Student: Which surface of the Streptomyces anti-sigma factor antagonist does this nanobody cover?

The target is: MTEPLSLSVHHADGPLALLRVEGELDLETAPTLRSRGLELMDAGRHHLVLDLAPVPFCDSSGLNAFINLLRHAGEHNGSLTLAAPPHSLSRLLELTGVGRLIPVHASADDALAAVRAGLGGTAPEPPQESGPDAGRPQD

The starting binder is: QVQLVESGGGLVQAGGSLRLSCAASGFEFDPEYMAWYRQAPGKEREWVAAIITGLDRTKYADSVKGRFTISRDNAKNTVYLQMNSLKPEDTAVYYCYVLDERSYWGQGTQVTVSA

Structure prediction before any mutation:
């Protein structure tokens, strides 16, 4: 059955994954996001970036899912980062204070760069090639 | 069914201390995010401090860092705001906030700091 929330994994490299979230986040859909995020973290993606650009609506259920995922990431010494929230979601994050607890970036590219810098993986290691396409899906 | 009961507000002289309490009840699961906000007359409600219970992590607004401490009694599902070195600009109605599947607000408790 097709759900109203569409979730797709991008930029999965090592402990990092970007999860693109498309659709409304509410009481009915937030559990799906939470479950998918937990699956990725359990599979070794301890640093998760949520691309929120295609989220036209998010209520407190969606915010609760973000907080829950942040908590689980922390248990794995990982991180949760939010990227490209639309204006209404950005205001909700500000008003609730959640945007002070979870890093928020204006774009997915900025979020990915920030998380990668925290991992120390921006420079190639001597025994391997870290070229633009090394093991990544096409952007 | 959900209740947030705030207490501990009052009148205090600058430099003094107050401890606010917010008892949360009626939640199916323990809330993960609990916070304090405040609203001074004629101003927008502003976030003051928050705690993520699962991580035991706290964050503060810059205006209160080093003076205010948020904490939680896990057994009582009660969040506290210890306010030290109070200033007249801390005068506001202080609101407890709980984020669960829904947003819940307390009724507010007045804190007045006299010069």
């Amino acid at each position: 059955m097709t759900e109203p929330l569409s979730l797709s994994v991008h930029h999965a490299d090592g402990p990092l994954a970007l999860l693109r979230v498309e659709g409304e986040l509410d009481l009915e859909t937030a559990p799906t996001l939470r479950s998918r995020g937990l699956e990725l973290m359990d599979a070794g993606r301890h640093h998760l970036v949520l691309d929120l650009a295609p989220v036209p609506f998010c209520d407190s259920s969606g915010l609760n899912a973000f907080i829950n995922l942040l908590r689980h990431a922390g248990e794995h010494n990982g991180s949760l980062t939010l990227a490209a929230p639309p204006h209404s979601l950005s205001r909700l994050l500000e008003l609730t204070g959640v945007g002070r607890l979870i890093p928020v970036h204006a774009s997915a590219d900025d979020a990915l760069a920030a998380v990668r810098a925290g991992l120390g993986g921006t420079a190639p290691e001597p025994p391997q090639e870290s070229g633009p396409d090394a093991g990544r899906p096409q952007d | 069914q959900v209740q947030l009961v705030e207490s501990g507000g009052g009148l205090v002289q600058a430099g003094g201390s107050l401890r606010l309490s917010c008892a949360a009840s009626g939640f199916e699961f323990d809330p993960e995010y609990m916070a304090w906000y405040r609203q001074a007359p004629g101003k927008e409600r502003e976030w003051v401090a928050a705690i993520i219970t699962g991580l035991d992590r706290t964050k503060y607004a810059d205006s209160v860092k080093g003076r205010f401490t948020i904490s939680r009694d896990n057994a009582k599902n009660t969040v506290y705001l210890q306010m030290n070195s109070l200033k007249p600009e801390d005068t506001a109605v202080y609101y407890c906030y709980v984020l669960d599947e829904r947003s819940y607000w307390g009724q507010g408790t007045q804190v007045t700091v006299s010069a």

Tutor: A mostly helical patch, including target S60 to G74 and L95 to L101. Numbering is sequential along each chain, without an antibody scheme. All structures and outcomes here are computed, and none is measured.

Student: I'm tempted to drop the trial combining L55E, R102P and S103F. Would I miss a better binder?

Tutor: No, predicted binding falls sharply. Binder L55 in CDR2 rests against target L70, R71 and G74, while CDR3's R102 and S103 sit by target S60. Charge may spoil that packing, or proline distort the loop, but no reliable pose emerges to show what happens.

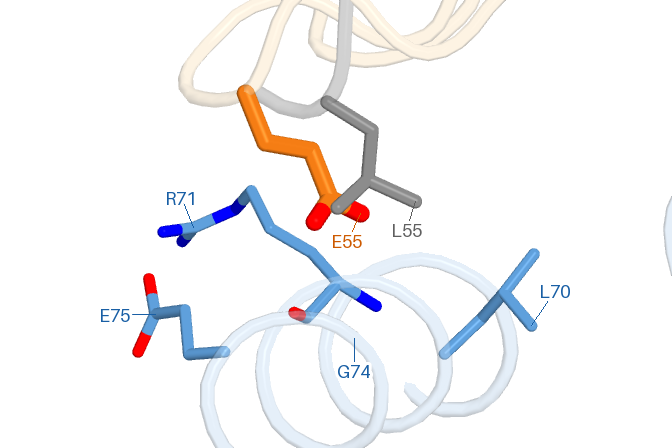
L55E is shown with the old side chain gray, the new one orange, and target L70, R71, G74 and E75 blue. Throughout, dashed lines are the polar contacts of just the one model drawn; some don't hold up in repeat predictions, and the text doesn't count them.

Student: What happens if we go with E101I?

Tutor: Predicted binding is roughly unchanged, so the start remains the working design. This CDR3 residue loses contact with target L27 but still hydrogen-bonds to target S60 and S61. Those bonds use its backbone, which may explain the tolerance.

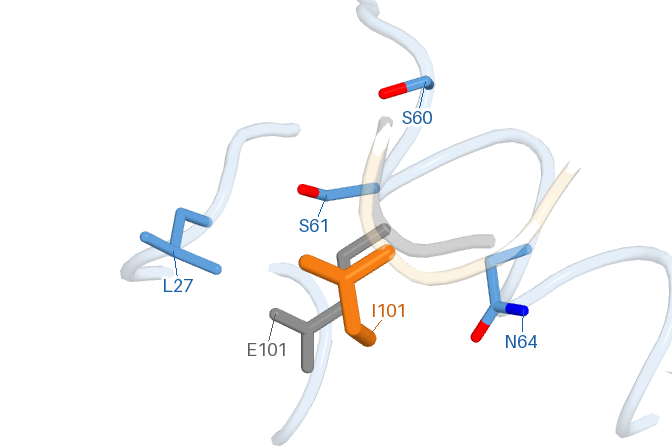
E101I is shown with target L27, S60, S61 and N64.

Student: Does the L55Q variant bind less or more avidly?

Tutor: Less avidly, by prediction, so leucine stays. Glutamine gives up the packing against target L70, R71 and G74 and finds no lasting replacement, suggesting this spot prefers a nonpolar side chain.

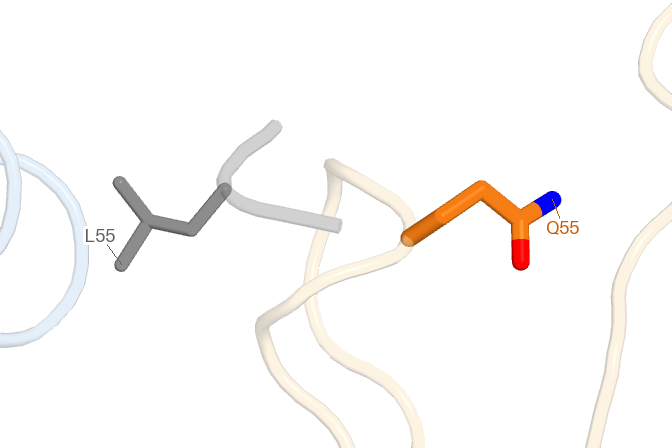
L55Q is shown with the old binder laid onto the new pose.

Student: Would Y97F tighten or loosen the grip?

Tutor: Neither, in the model, and it is not kept. Either ring at this CDR3 position only grazes target T96, so the hydroxyl seems to add little.

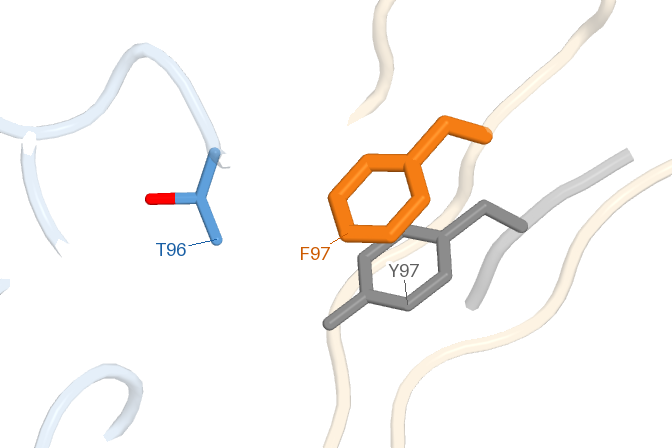
Y97F is shown with target T96.

Student: Does E32D make this a weaker binder?

Tutor: It is predicted to be about equivalent, so glutamate stays. The shorter CDR1 acid moves its hydrogen bond from target N68 to N64 and leans on target I67 and R71. Both acids form a salt bridge with that arginine, which may be what matters.

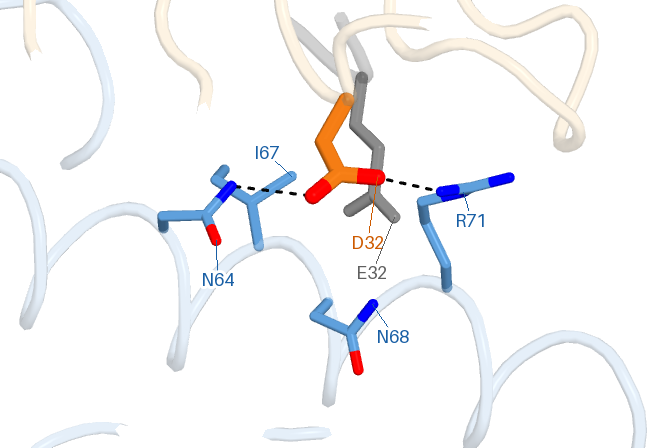
E32D is shown with target N64, I67, N68 and R71.

Student: Is binding lower or higher after Y33F, G54S and S103P?

Tutor: Far lower, by prediction, so none is kept. Phenylalanine lacks the hydroxyl with which CDR1's Y33 bonds to the backbone of target T96. Binder G54 skims target R71, and proline could disturb binder S103's backbone bond to target S60. Without a dependable pose, the cause stays open.

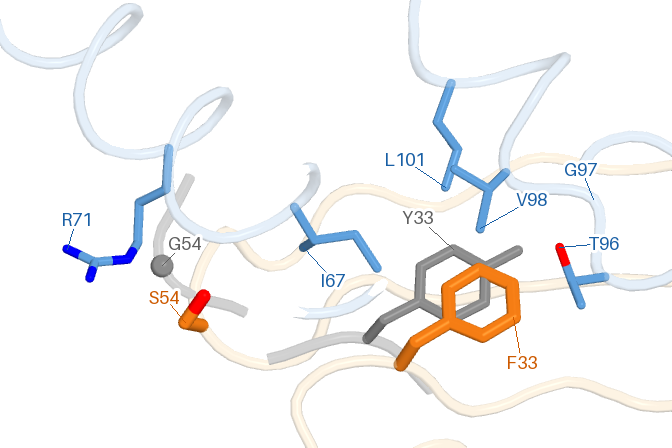
Y33F and G54S are shown with target residues including I67, R71 and T96.

Student: Would dropping the trial of F29E with E101I mean missing a better binder?

Tutor: Yes, it is predicted to bind better and becomes the working design. Binder position 29, in CDR1, makes no lasting contact either way, and I101 keeps backbone bonds to target S60 and S61. Binder Y33 gains a bond to target G97's backbone, and binder I52 reaches target L70. Since E101I alone is neutral, F29E probably contributes indirectly, by itself or through the pairing.

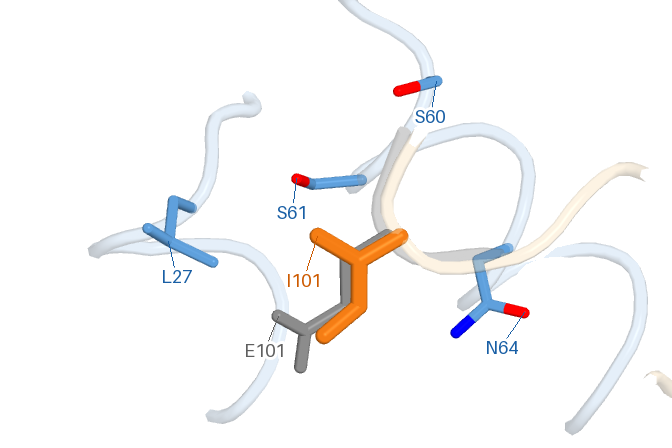
E101I is shown beside target L27, S60, S61 and N64.

Student: What does E28P do to binding?

Tutor: Little, in the prediction, so the working design stands. Neither residue at this CDR1 position holds the target, and contacts gained elsewhere may offset those lost.

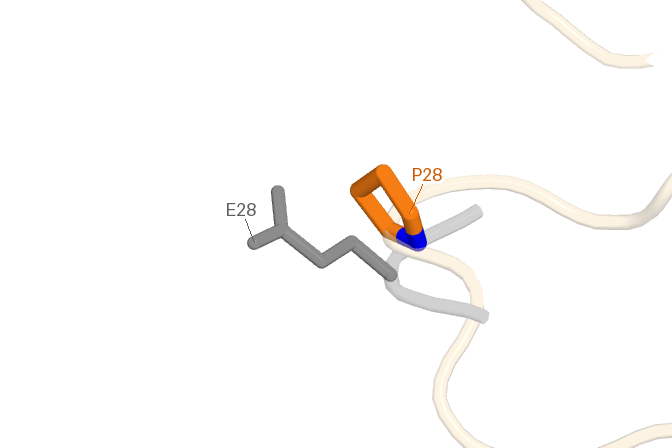
E28P is shown with no target residue near enough to draw.

Student: With I52M and G54E, is binding less or more avid?

Tutor: Less avid, as modelled, so both are set aside. In CDR2, methionine meets target L70 and L101 as isoleucine does, and glutamate presses on target R71, which glycine only brushes. These contacts don't explain the decline.

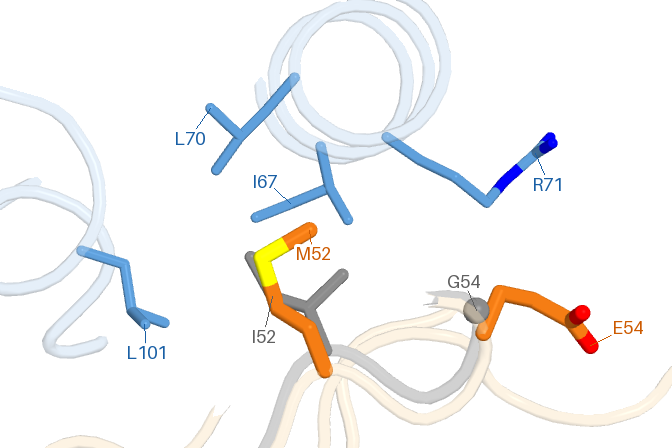
I52M and G54E are shown with target I67, L70, R71 and L101.

Student: Would E28P, D56G and S103E together tighten or loosen the grip?

Tutor: Tighten it, by prediction, and all three join the working design. Binder positions 28 and 56 have no stable target contact before or after, and 103 still just grazes target S60. Binder R57 now meets target L101, while bonds to target G97 disappear, but that also happens with the neutral E28P alone. Glycine might let CDR2 settle differently, though no change can claim sole credit.

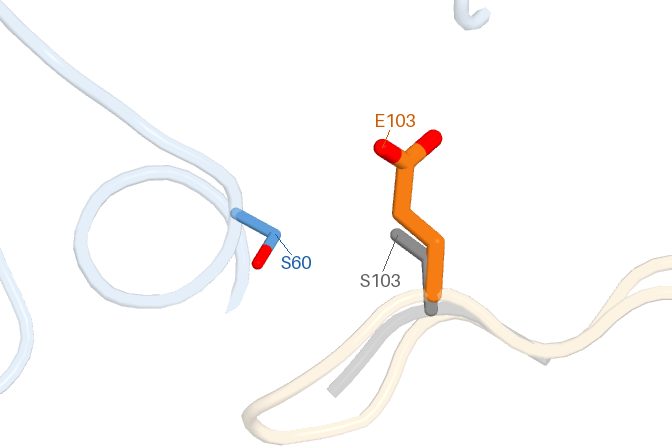
S103E is shown near target S60, with the old binder laid onto the new pose.

Student: Do E29F and G56D make it a weaker binder?

Tutor: Yes, far weaker in the prediction, so neither reversal is kept. Neither position grips the target in either form, although binder Y33 loses contact with target V98. Loop shape or charge may be responsible.

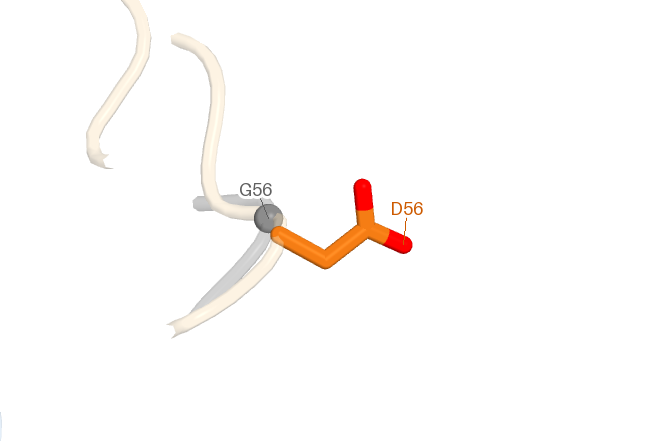
G56D is shown with no target residue in drawing range.

Student: Is binding lower or higher after G56N, Y97W and L99M?

Tutor: Computed binding is much lower, and the working design stands. CDR3's L99 normally nestles against target S60 and L63, and binder Y97 brushes target T96. Tryptophan might crowd the site, or losing glycine strain CDR2, but the variant has no trustworthy pose to judge from.

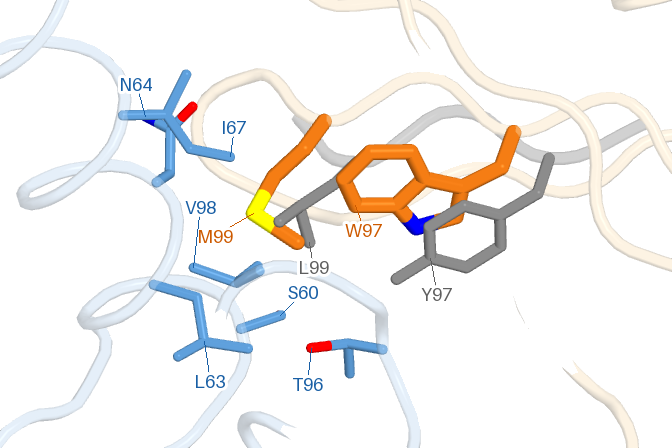
L99M and Y97W are shown with target residues including S60, L63 and T96.

Student: If I drop D30R, do I miss a better binder?

Tutor: Yes, predicted binding improves, and it enters the working design. Neither residue at this CDR1 position steadily touches the target. Binder L55 gains contact with target E75, while binder E32 loses its hydrogen bond to target N68. The charge reversal presumably acts indirectly.

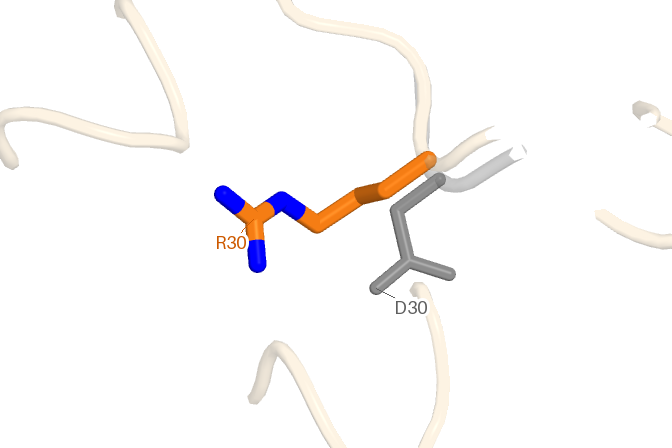
D30R is shown with no target residue close enough to include.

Student: What happens with E32A and L55Y?

Tutor: Predicted binding weakens, so neither is kept. Alanine touches target I67 but forfeits the salt bridge to target R71. Tyrosine retains target R71 and G74 but loses E75. Either loss could matter, despite new contacts elsewhere.

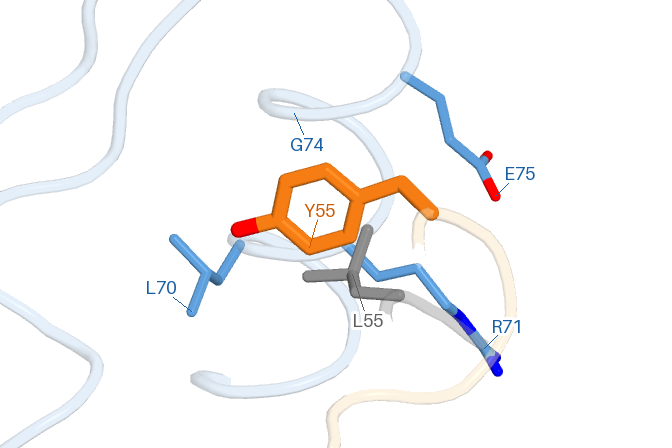
L55Y is shown with target L70, R71, G74 and E75.

Student: Does the Y33W variant bind less or more avidly?

Tutor: Far less avidly, by prediction, so tyrosine stays. It fits against target I67, V98 and L101 and bonds to the backbone of target T96. Tryptophan yields no credible pose, perhaps because it is bulkier and lacks the hydroxyl.

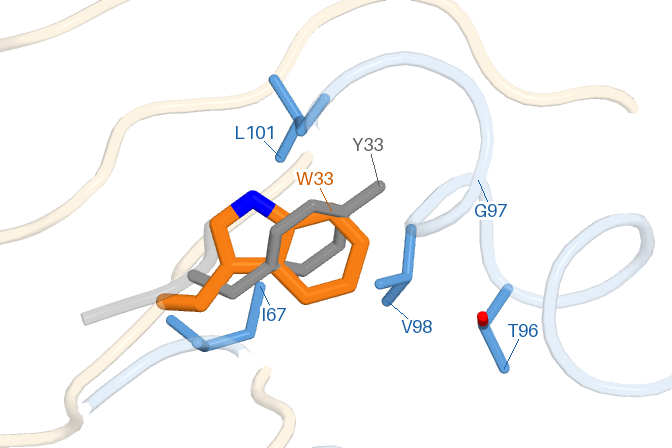
Y33W is shown with target I67, T96, G97, V98 and L101.

Student: Which design is best overall?

Tutor: The one carrying E28P, F29E, D30R, D56G, E101I and S103E, predicted to bind far better than the start: QVQLVESGGGLVQAGGSLRLSCAASGFPERPEYMAWYRQAPGKEREWVAAIITGLGRTKYADSVKGRFTISRDNAKNTVYLQMNSLKPEDTAVYYCYVLDIREYWGQGTQVTVSA

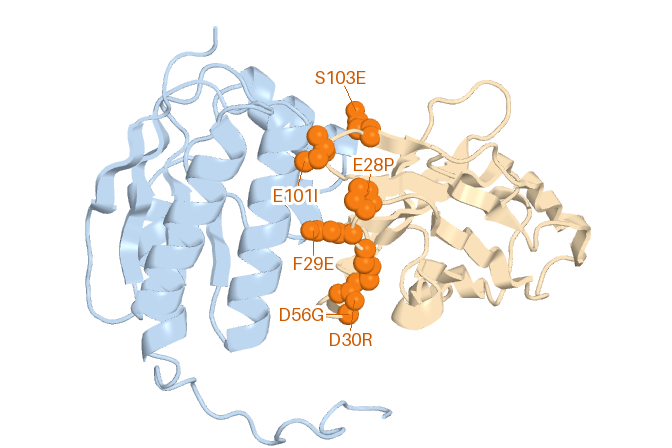
The final complex is shown with the target pale blue, the binder pale orange, and side chains that differ from the start as orange spheres.

Student: What does this target want from a binder?

Tutor: The predictions favor tyrosine at binder 33, combining nonpolar packing with a hydrogen bond, an acid at 32 facing target R71, and leucine at 55. Binder I52 and L99 cover nonpolar helix surface, while position 101 bonds through its backbone and tolerates glutamate or isoleucine. Binder Y37, W47, R57 and K59 engage target L95 to L101, though no trial varies them.

They disfavor tryptophan at binder 33, glutamine at 55, and restoring F29 and D56 together. Proline at binder 102 or 103 is suspect, but appears only in combinations. The predicted gains come from keeping the central side chains and adjusting the loop residues around them.